Designing a minibinder for an SMI1/KNR4 family protein

The target is an SMI1/KNR4 family protein from Cystobacterineae.

Target sequence: MLGATQLPVLEVKGPQRFTAPEELLDAAEKALGVTLPGSYREFAKRYGFGEVGGMFTVHVPVPAGAQPGCAGLVGLSRELAGELVEDVDRQALDLRPDGTPGLVRRLVPFGTSSNGDVMAWDPAAASGPGELWIYLVSPRSGGVWRAAPNMAVFLAKAREPGLGGMMDRMRTRLPATFVPRPFTAG

Starting binder: KMTVEDLEKILKKEFKKQGVKKWYIEKKGGKLFVNFSAEGLDPLEQINVHRTFRKALREYLAKQ

Backbone model:
Amino acid sequence: MLGATQLPVLEVKGPQRFTAPEELLDAAEKALGVTLPGSYREFAKRYGFGEVGGMFTVHVPVPAGAQPGCAGLVGLSRELAGELVEDVDRQALDLRPDGTPGLVRRLVPFGTSSNGDVMAWDPAAASGPGELWIYLVSPRSGGVWRAAPNMAVFLAKAREPGLGGMMDRMRTRLPATFVPRPFTAG
Amino acid sequence: KMTVEDLEKILKKEFKKQGVKKWYIEKKGGKLFVNFSAEGLDPLEQINVHRTFRKALREYLAKQ
């Protein structure tokens, strides 16, 4: 086990006006029907909604009525899950190396990349106590990758050359930064 | 049948509407590539740009 069970420290760049409290995380868990991974819960409570390393936007639960609806985890997840199913139905998604149609249909999205990649959990793939495998799906360039066993490992790999092999990005490595992003409260 | 020109017309309209400034379509080795960047848009707008691209691509592929 790459022993990243604690989230890496990120330099927060900008005003951090929101982090997701336990009650919103519990509500999102019920709404999505998935046990939210412990490492993601820790991220959501510590950092909130925003962009990691200038590339990955992580969505967290937000108060009811927030706009747009996909600003929060539940809204994002439902919209992107529907789009992934459409991509599979249309055979418009290269599933290699780690994907199957069944896997993609069950993915629970929770974030995106600046290139349109989708960050998602497989609720059928426990990666440890209270953790689910994180997948990256790239509709634009093709591919489904089993990226990381938890959020701490994901963030650590993002700092490595080639994103630590989380997807086919041979020259990419990302800074340890978090940029909080706004949403409109309802 | 939907041509590459038809796809380009759809993307031109939608990308202009959403503020995508630079983009183009090219064909390399018999494969179609749509090059664009949503950089500079807020994260939710970036999501919408990529969804627009995926919808247009799905329609194009379905009509081949």
């Amino acid at each position: 086990m790459l022993g990243a069970t604690q989230l890496p420290v990120l330099e927060v760049k900008g005003p951090q006006r929101f982090t997701a409290p336990e009650e919103l995380l519990d509500a999102a868990e019920k709404a999505l029907g998935v046990t939210l991974p412990g490492s993601y819960r820790e991220f959501a409570k510590r950092y909130g909604f925003g962009e990691v390393g200038g590339m990955f936007t992580v969505h967290v639960p937000v108060p009811a009525g927030a706009q747009p609806g996909c600003a929060g985890l539940v809204g994002l997840s439902r919209e992107l899950a529907g789009e992934l199913v459409e991509d599979v139905d249309r055979q418009a998604l290269d599933l290699r190396p780690d994907g199957t149609p069944g896997l993609v249909r069950r993915l629970v999205p929770f974030g995106t990349s600046s290139n349109g990649d989708v960050m998602a959990w497989d609720p059928a793939a426990a990666s440890g106590p209270g953790e689910l495998w994180i997948y990256l799906v790239s509709p634009r360039s093709g591919g489904v990758w089993r990226a990381a066993p938890n959020m701490a490992v994901f963030l650590a790999k993002a700092r490595e050359p080639g994103l630590g092999g989380m997807m086919d990005r041979m020259r990419t490595r990302l800074p340890a930064t978090f940029v909080p992003r706004p949403f409109t409260a309802g | 049948k939907m041509t590459v020109e038809d796809l380009e017309k759809i993307l031109k309209k939608e990308f202009k509407k959403q503020g995508v400034k630079k983009w183009y379509i090219e064909k390399k080795g018999g494969k179609l590539f749509v090059n664009f960047s949503a950089e500079g848009l807020d994260p939710l707008e970036q999501i919408n740009v990529h969804r627009t691209f995926r919808k247009a691509l799905r329609e194009y592929l379905a009509k081949q």

All structures and outcomes here come from computation, not experiment.

1. The first change is L to M at binder position 7, a first-helix residue with no lasting target contact. How should the variant rank in predicted binding against the parent sequence, the best design so far? Result: About level. Methionine makes no lasting contact either, which probably explains the indifference. The parent keeps L7.

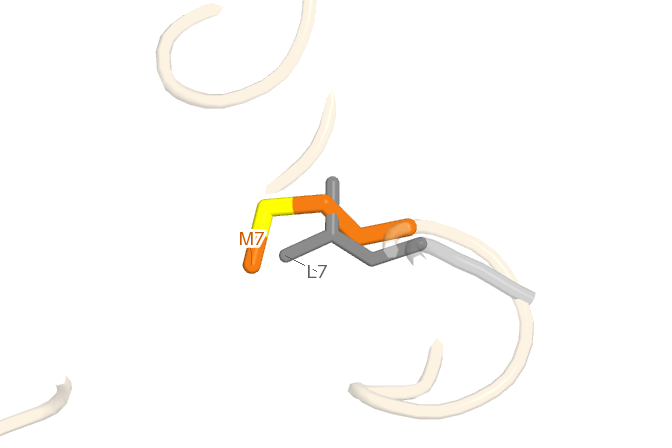
L to M at position 7, with no target residue near enough to draw; close-ups show old side chains in gray, new ones in orange and target residues in blue. Here and below, any dashes link polar atoms that lie close in one sampled model; the text counts only contacts that most of the models share.

2. In the binder's second helix, F53 rests against the target's R140. Does F to E at position 53 help or hurt predicted binding? Result: It hurts. The variant cannot be placed reliably on the target, so its contacts are unknown. Glutamate could in principle pair with arginine, but the ring may matter more for packing. F53 stays.

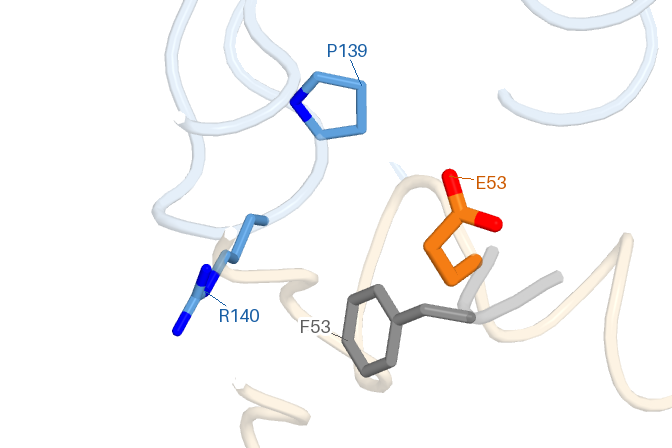
F to E at position 53, overlaid on the earlier pose, with target P139 and R140.

3. This step combines P to N at position 43 and Q to R at position 46, both in the second helix. P43 touches target T57 and R181, while Q46 grazes S114. What is the predicted binding outcome? Result: A large improvement, giving a new parent sequence. N43 hydrogen-bonds to target E51 and the G54 backbone and touches S114, which R46 only grazes. The binder shifts: its L44 trades target P68 for R181, I47 meets S113, R51 meets L80, and F36 loses R140. Asparagine's amide offers bonds that proline cannot, a plausible explanation, but neither change is tested alone.

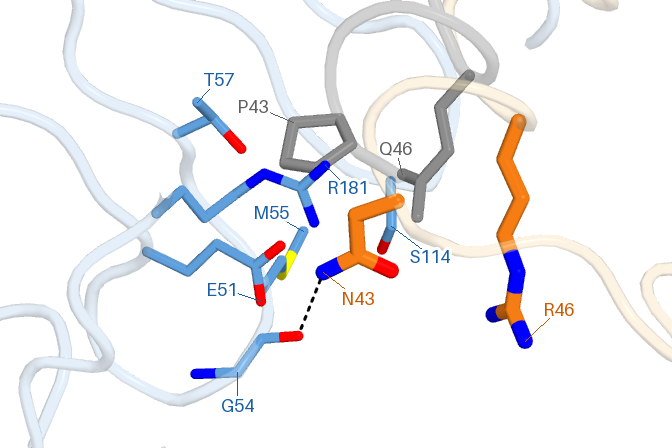
P to N at position 43 and Q to R at position 46, with target E51, G54, T57, S114 and R181.

4. The binder's H50 lies against N115 and G116 in the target. Where should H to Y at position 50 rank in predicted binding? Result: Far above the parent, which it replaces. Tyrosine keeps those contacts and reaches target R140, which binder F33 now touches too. The larger ring probably bridges the target's two neighboring loops, offering a flat face that suits arginine.

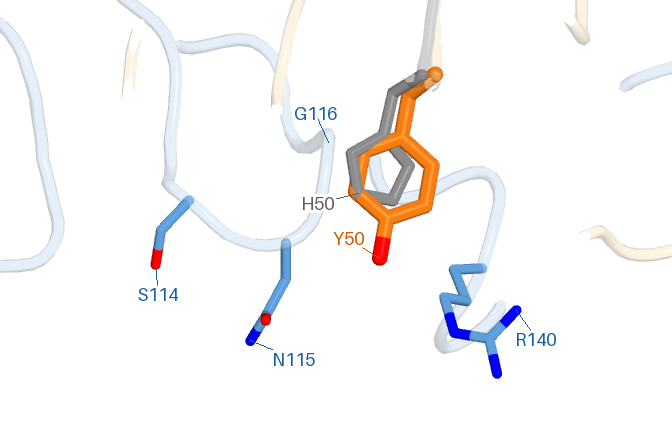
H to Y at position 50, with target S114, N115, G116 and R140.

5. On the binder's second strand, K31 just brushes target D94. Is K to H at position 31 expected to help or hurt binding? Result: It hurts, and K31 stays. Histidine actually makes fuller contact with D94, so contacts alone do not explain this. Losing a dependable positive charge near aspartate may be the cost.

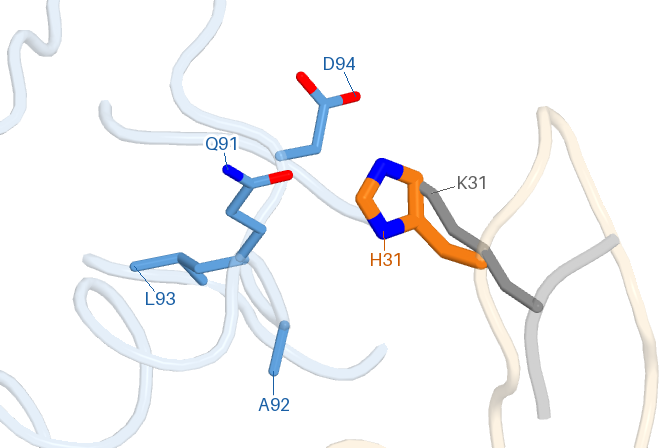
K to H at position 31, with target A92, L93 and D94.

6. Next come R to W at position 51 and L to I at position 61. R51 forms salt bridges with target E79 and E83 and touches L80, while L61 contacts A92. What happens to predicted binding? Result: A large reduction, so neither is kept. W51 lies against target L80, E83 and P139, and I61 still meets A92. Binder R58 switches its salt bridge from E86 to E83, and A62 loses target R90. Removing a positive charge from an acidic patch is the likely problem, though the changes are not separated.

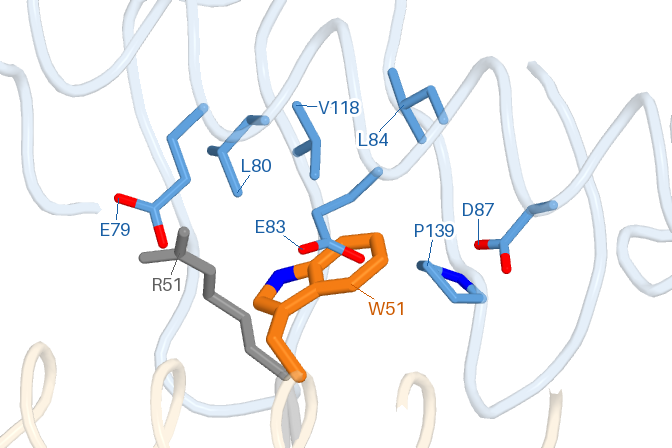
R to W at position 51, with target E79, L80, E83 and P139.

7. This step pairs L to F at position 44 with R to A at position 51. L44 sits against target T57 and R181, and R51 pairs with E79 and E83. How should the variant rank in predicted binding? Result: Far below the parent, which stands. No dependable binding arrangement emerges. Alanine cannot replace the salt bridges and phenylalanine may crowd its site, so either could be responsible.

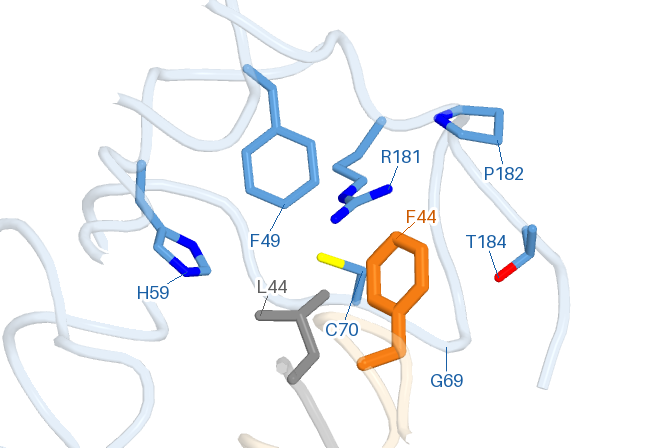
L to F at position 44, with target F49, H59, C70 and R181.

8. Binder F33, on the second strand, touches target R140, and L44 touches T57 and R181. Do F to M at position 33 and L to Q at position 44 help or hurt modelled binding? Result: They hurt, and both are dropped. M33 keeps R140, but Q44 retains only R181, and binder D42 loses its salt bridge to that residue. Glutamine may fit less snugly than leucine, although losing the ring at 33 could also contribute.

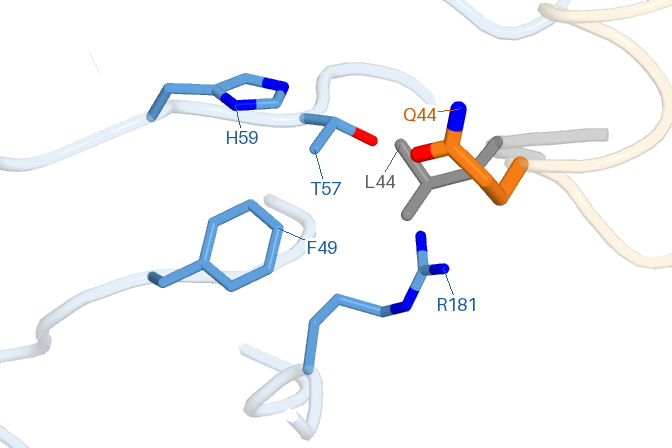
L to Q at position 44, with target F49, T57, H59 and R181.

9. Binder R58 lies along target E83, E86, D87 and R90, forming salt bridges with E86 and D87. What is the predicted outcome of R to H at position 58? Result: A reduction, so R58 remains. Histidine touches E83 and E86 and hydrogen-bonds to D87, but the salt bridges disappear. Binder R54 and L61 also lose target A92, and A62 loses R90. This acidic helix probably prefers a long, positively charged partner.

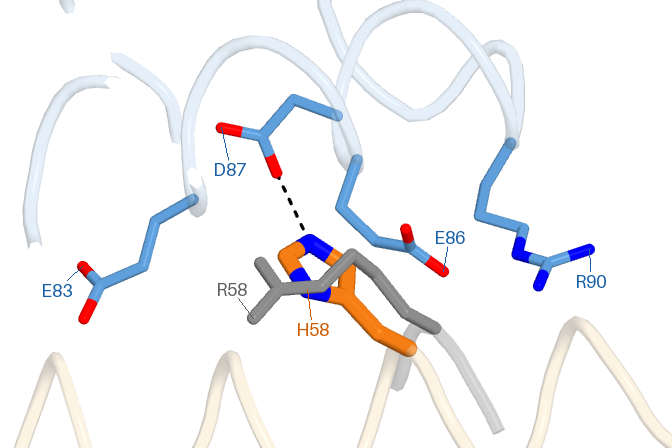
R to H at position 58, with target E83, E86, D87 and R90.

10. In the second helix, binder I47 contacts target T112 and G116. Where should I to F at position 47 rank in predicted binding? Result: Above the parent, and it is carried forward. Phenylalanine keeps both contacts and extends to target L80 and V118, apparently filling a hydrophobic space beyond isoleucine's reach. Binder K31 also gains a salt bridge with target D94, while coming near the similarly charged R96.

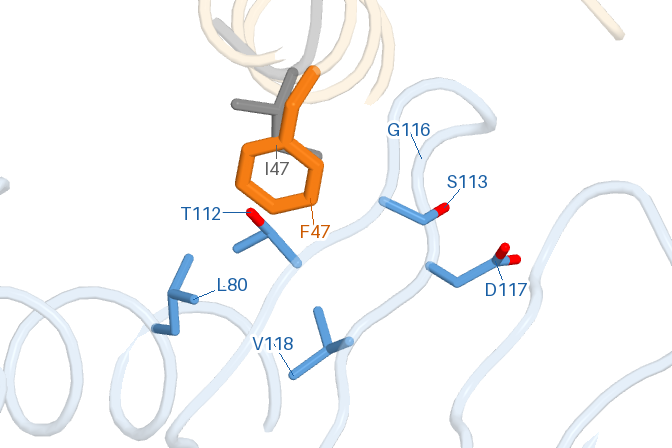
I to F at position 47, with target L80, T112, G116 and V118.

11. Near the end of the second helix, binder L61 leans on target A92. Does L to S at position 61 help or hurt predicted binding? Result: It hurts, and the parent keeps L61. Serine has no persistent target contact. It is probably too short and polar to replace leucine against alanine's methyl group.

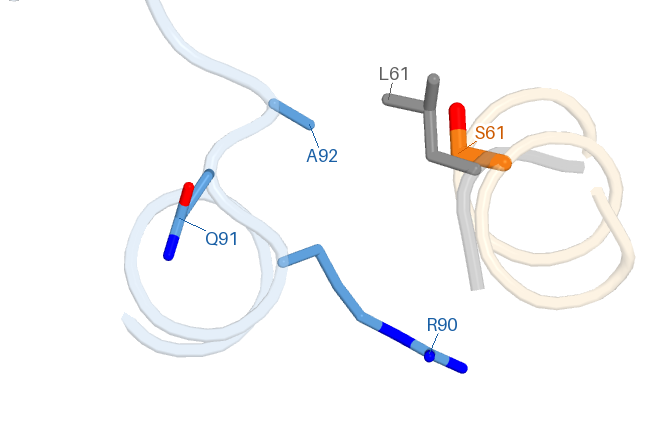
L to S at position 61, with target R90, Q91 and A92.

12. Now come R to T at position 58 and A to I at position 62. R58 pairs with target E86 and D87, and both old residues touch R90. What is the expected effect on binding? Result: A reduction, and neither change is kept. T58 hydrogen-bonds to D87, and both new residues touch R90. Binder K55 gains a salt bridge to E83 and Y50 a hydrogen bond to R140, but V34 and R54 lose hydrogen bonds to target R140 and A92, respectively. Losing arginine's charge again seems costly, though I62's share is unknown.

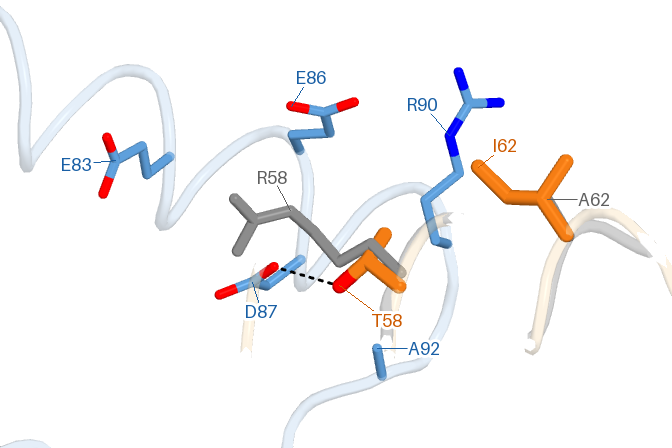
R to T at position 58 and A to I at position 62, with target E86, D87 and R90.

13. The parent's R58 still bridges target E86 and D87 beside R90. How should R to E at position 58 rank in predicted binding? Result: Far below the parent, so it is discarded. Glutamate forms a salt bridge with R90 and the binder shifts. Binder E26 pairs with target R140, but K31 loses its salt bridge to D94, D42 its bridge to R181, and V34 its bond to R140. Repulsion from the surrounding acids likely outweighs the new pairings.

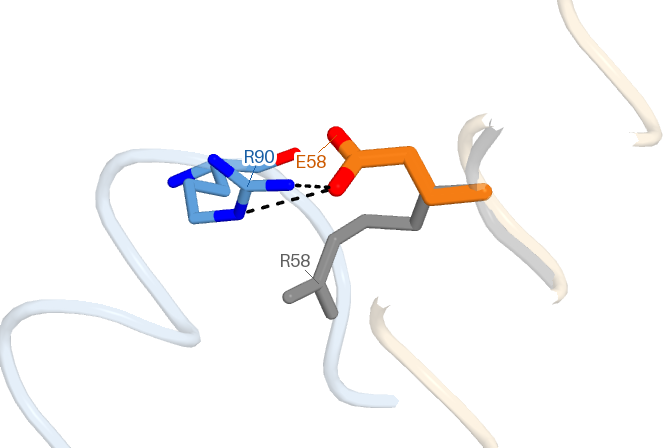
R to E at position 58, with the old binder overlaid on the new pose, beside target R90.

14. This step makes two changes, N to E at position 43 and Y to E at position 50. N43 hydrogen-bonds to target E51 and G54, while Y50 covers N115, G116 and R140. Do they help or hurt predicted binding? Result: They hurt greatly, and the parent stands. The binder adopts a different pose, with both glutamates pairing with target R181 and E43 touching P182. Repulsion from target E51, loss of the tyrosine ring, or both could be responsible.

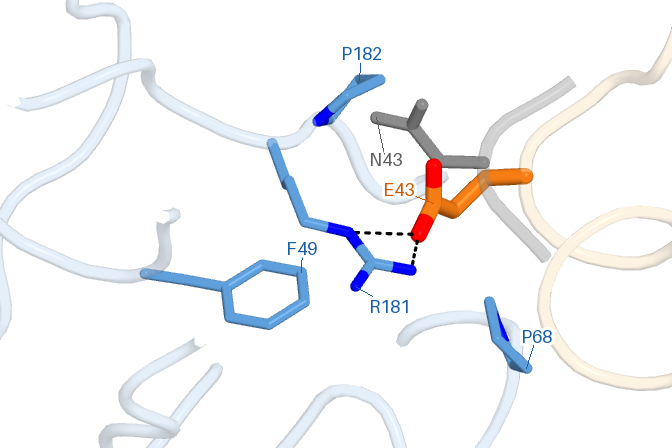
N to E at position 43, with the old binder overlaid on the new pose, near target F49, P68, R181 and P182.

15. Binder L61 rests against target A92. What is the predicted binding outcome of L to W at position 61? Result: A reduction, so leucine stays. Tryptophan only skims A92. Binder R58 gains contact with target E83, and K31 moves away from R96. Taken with serine, this suggests that the site rewards fit more than bulk.

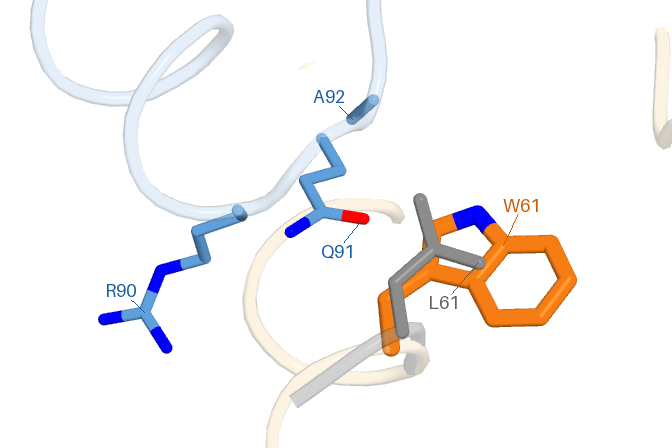
L to W at position 61, with target R90, Q91 and A92.

The best design comes from step 10 and carries N43, R46, F47 and Y50. Its modelled interface is confident, and its predicted binding is far better than the start's.

Final binder: KMTVEDLEKILKKEFKKQGVKKWYIEKKGGKLFVNFSAEGLDNLERFNVYRTFRKALREYLAKQ

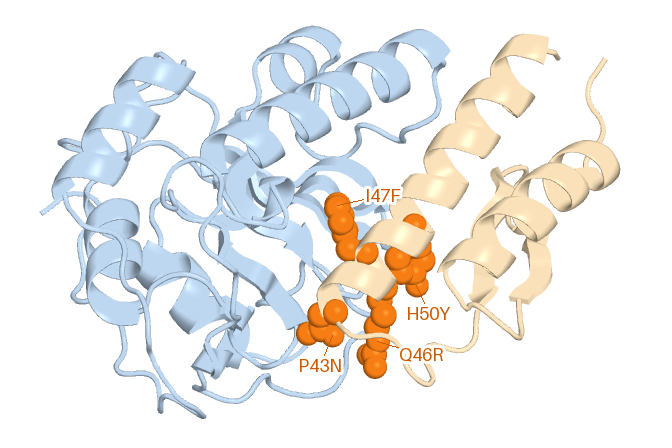
The final complex, with the target pale blue, the binder pale orange and side chains that differ from the start as orange spheres.

The predictions favor an interface carried mainly by the binder's second helix. They favor aromatic rings at 47, reaching target L80 and V118, and at 50, spanning N115, G116 and R140. Arginine suits 58, facing E86 and D87, and a medium-sized hydrophobic leucine suits 61, against A92. Phenylalanine at 53 and lysine at 31, near target D94, also look worth keeping.

Evidence from paired changes is less certain. It supports a neutral hydrogen-bonding residue at 43 for target E51 and G54 (introduced alongside R46), leucine at 44 against T57 and R181, and arginine at 51 for E79 and E83. The predictions argue against removing positive charge opposite the target's acidic helix, making position 61 much smaller or larger, and introducing glutamate at 53, at 58, or at 43 and 50 together.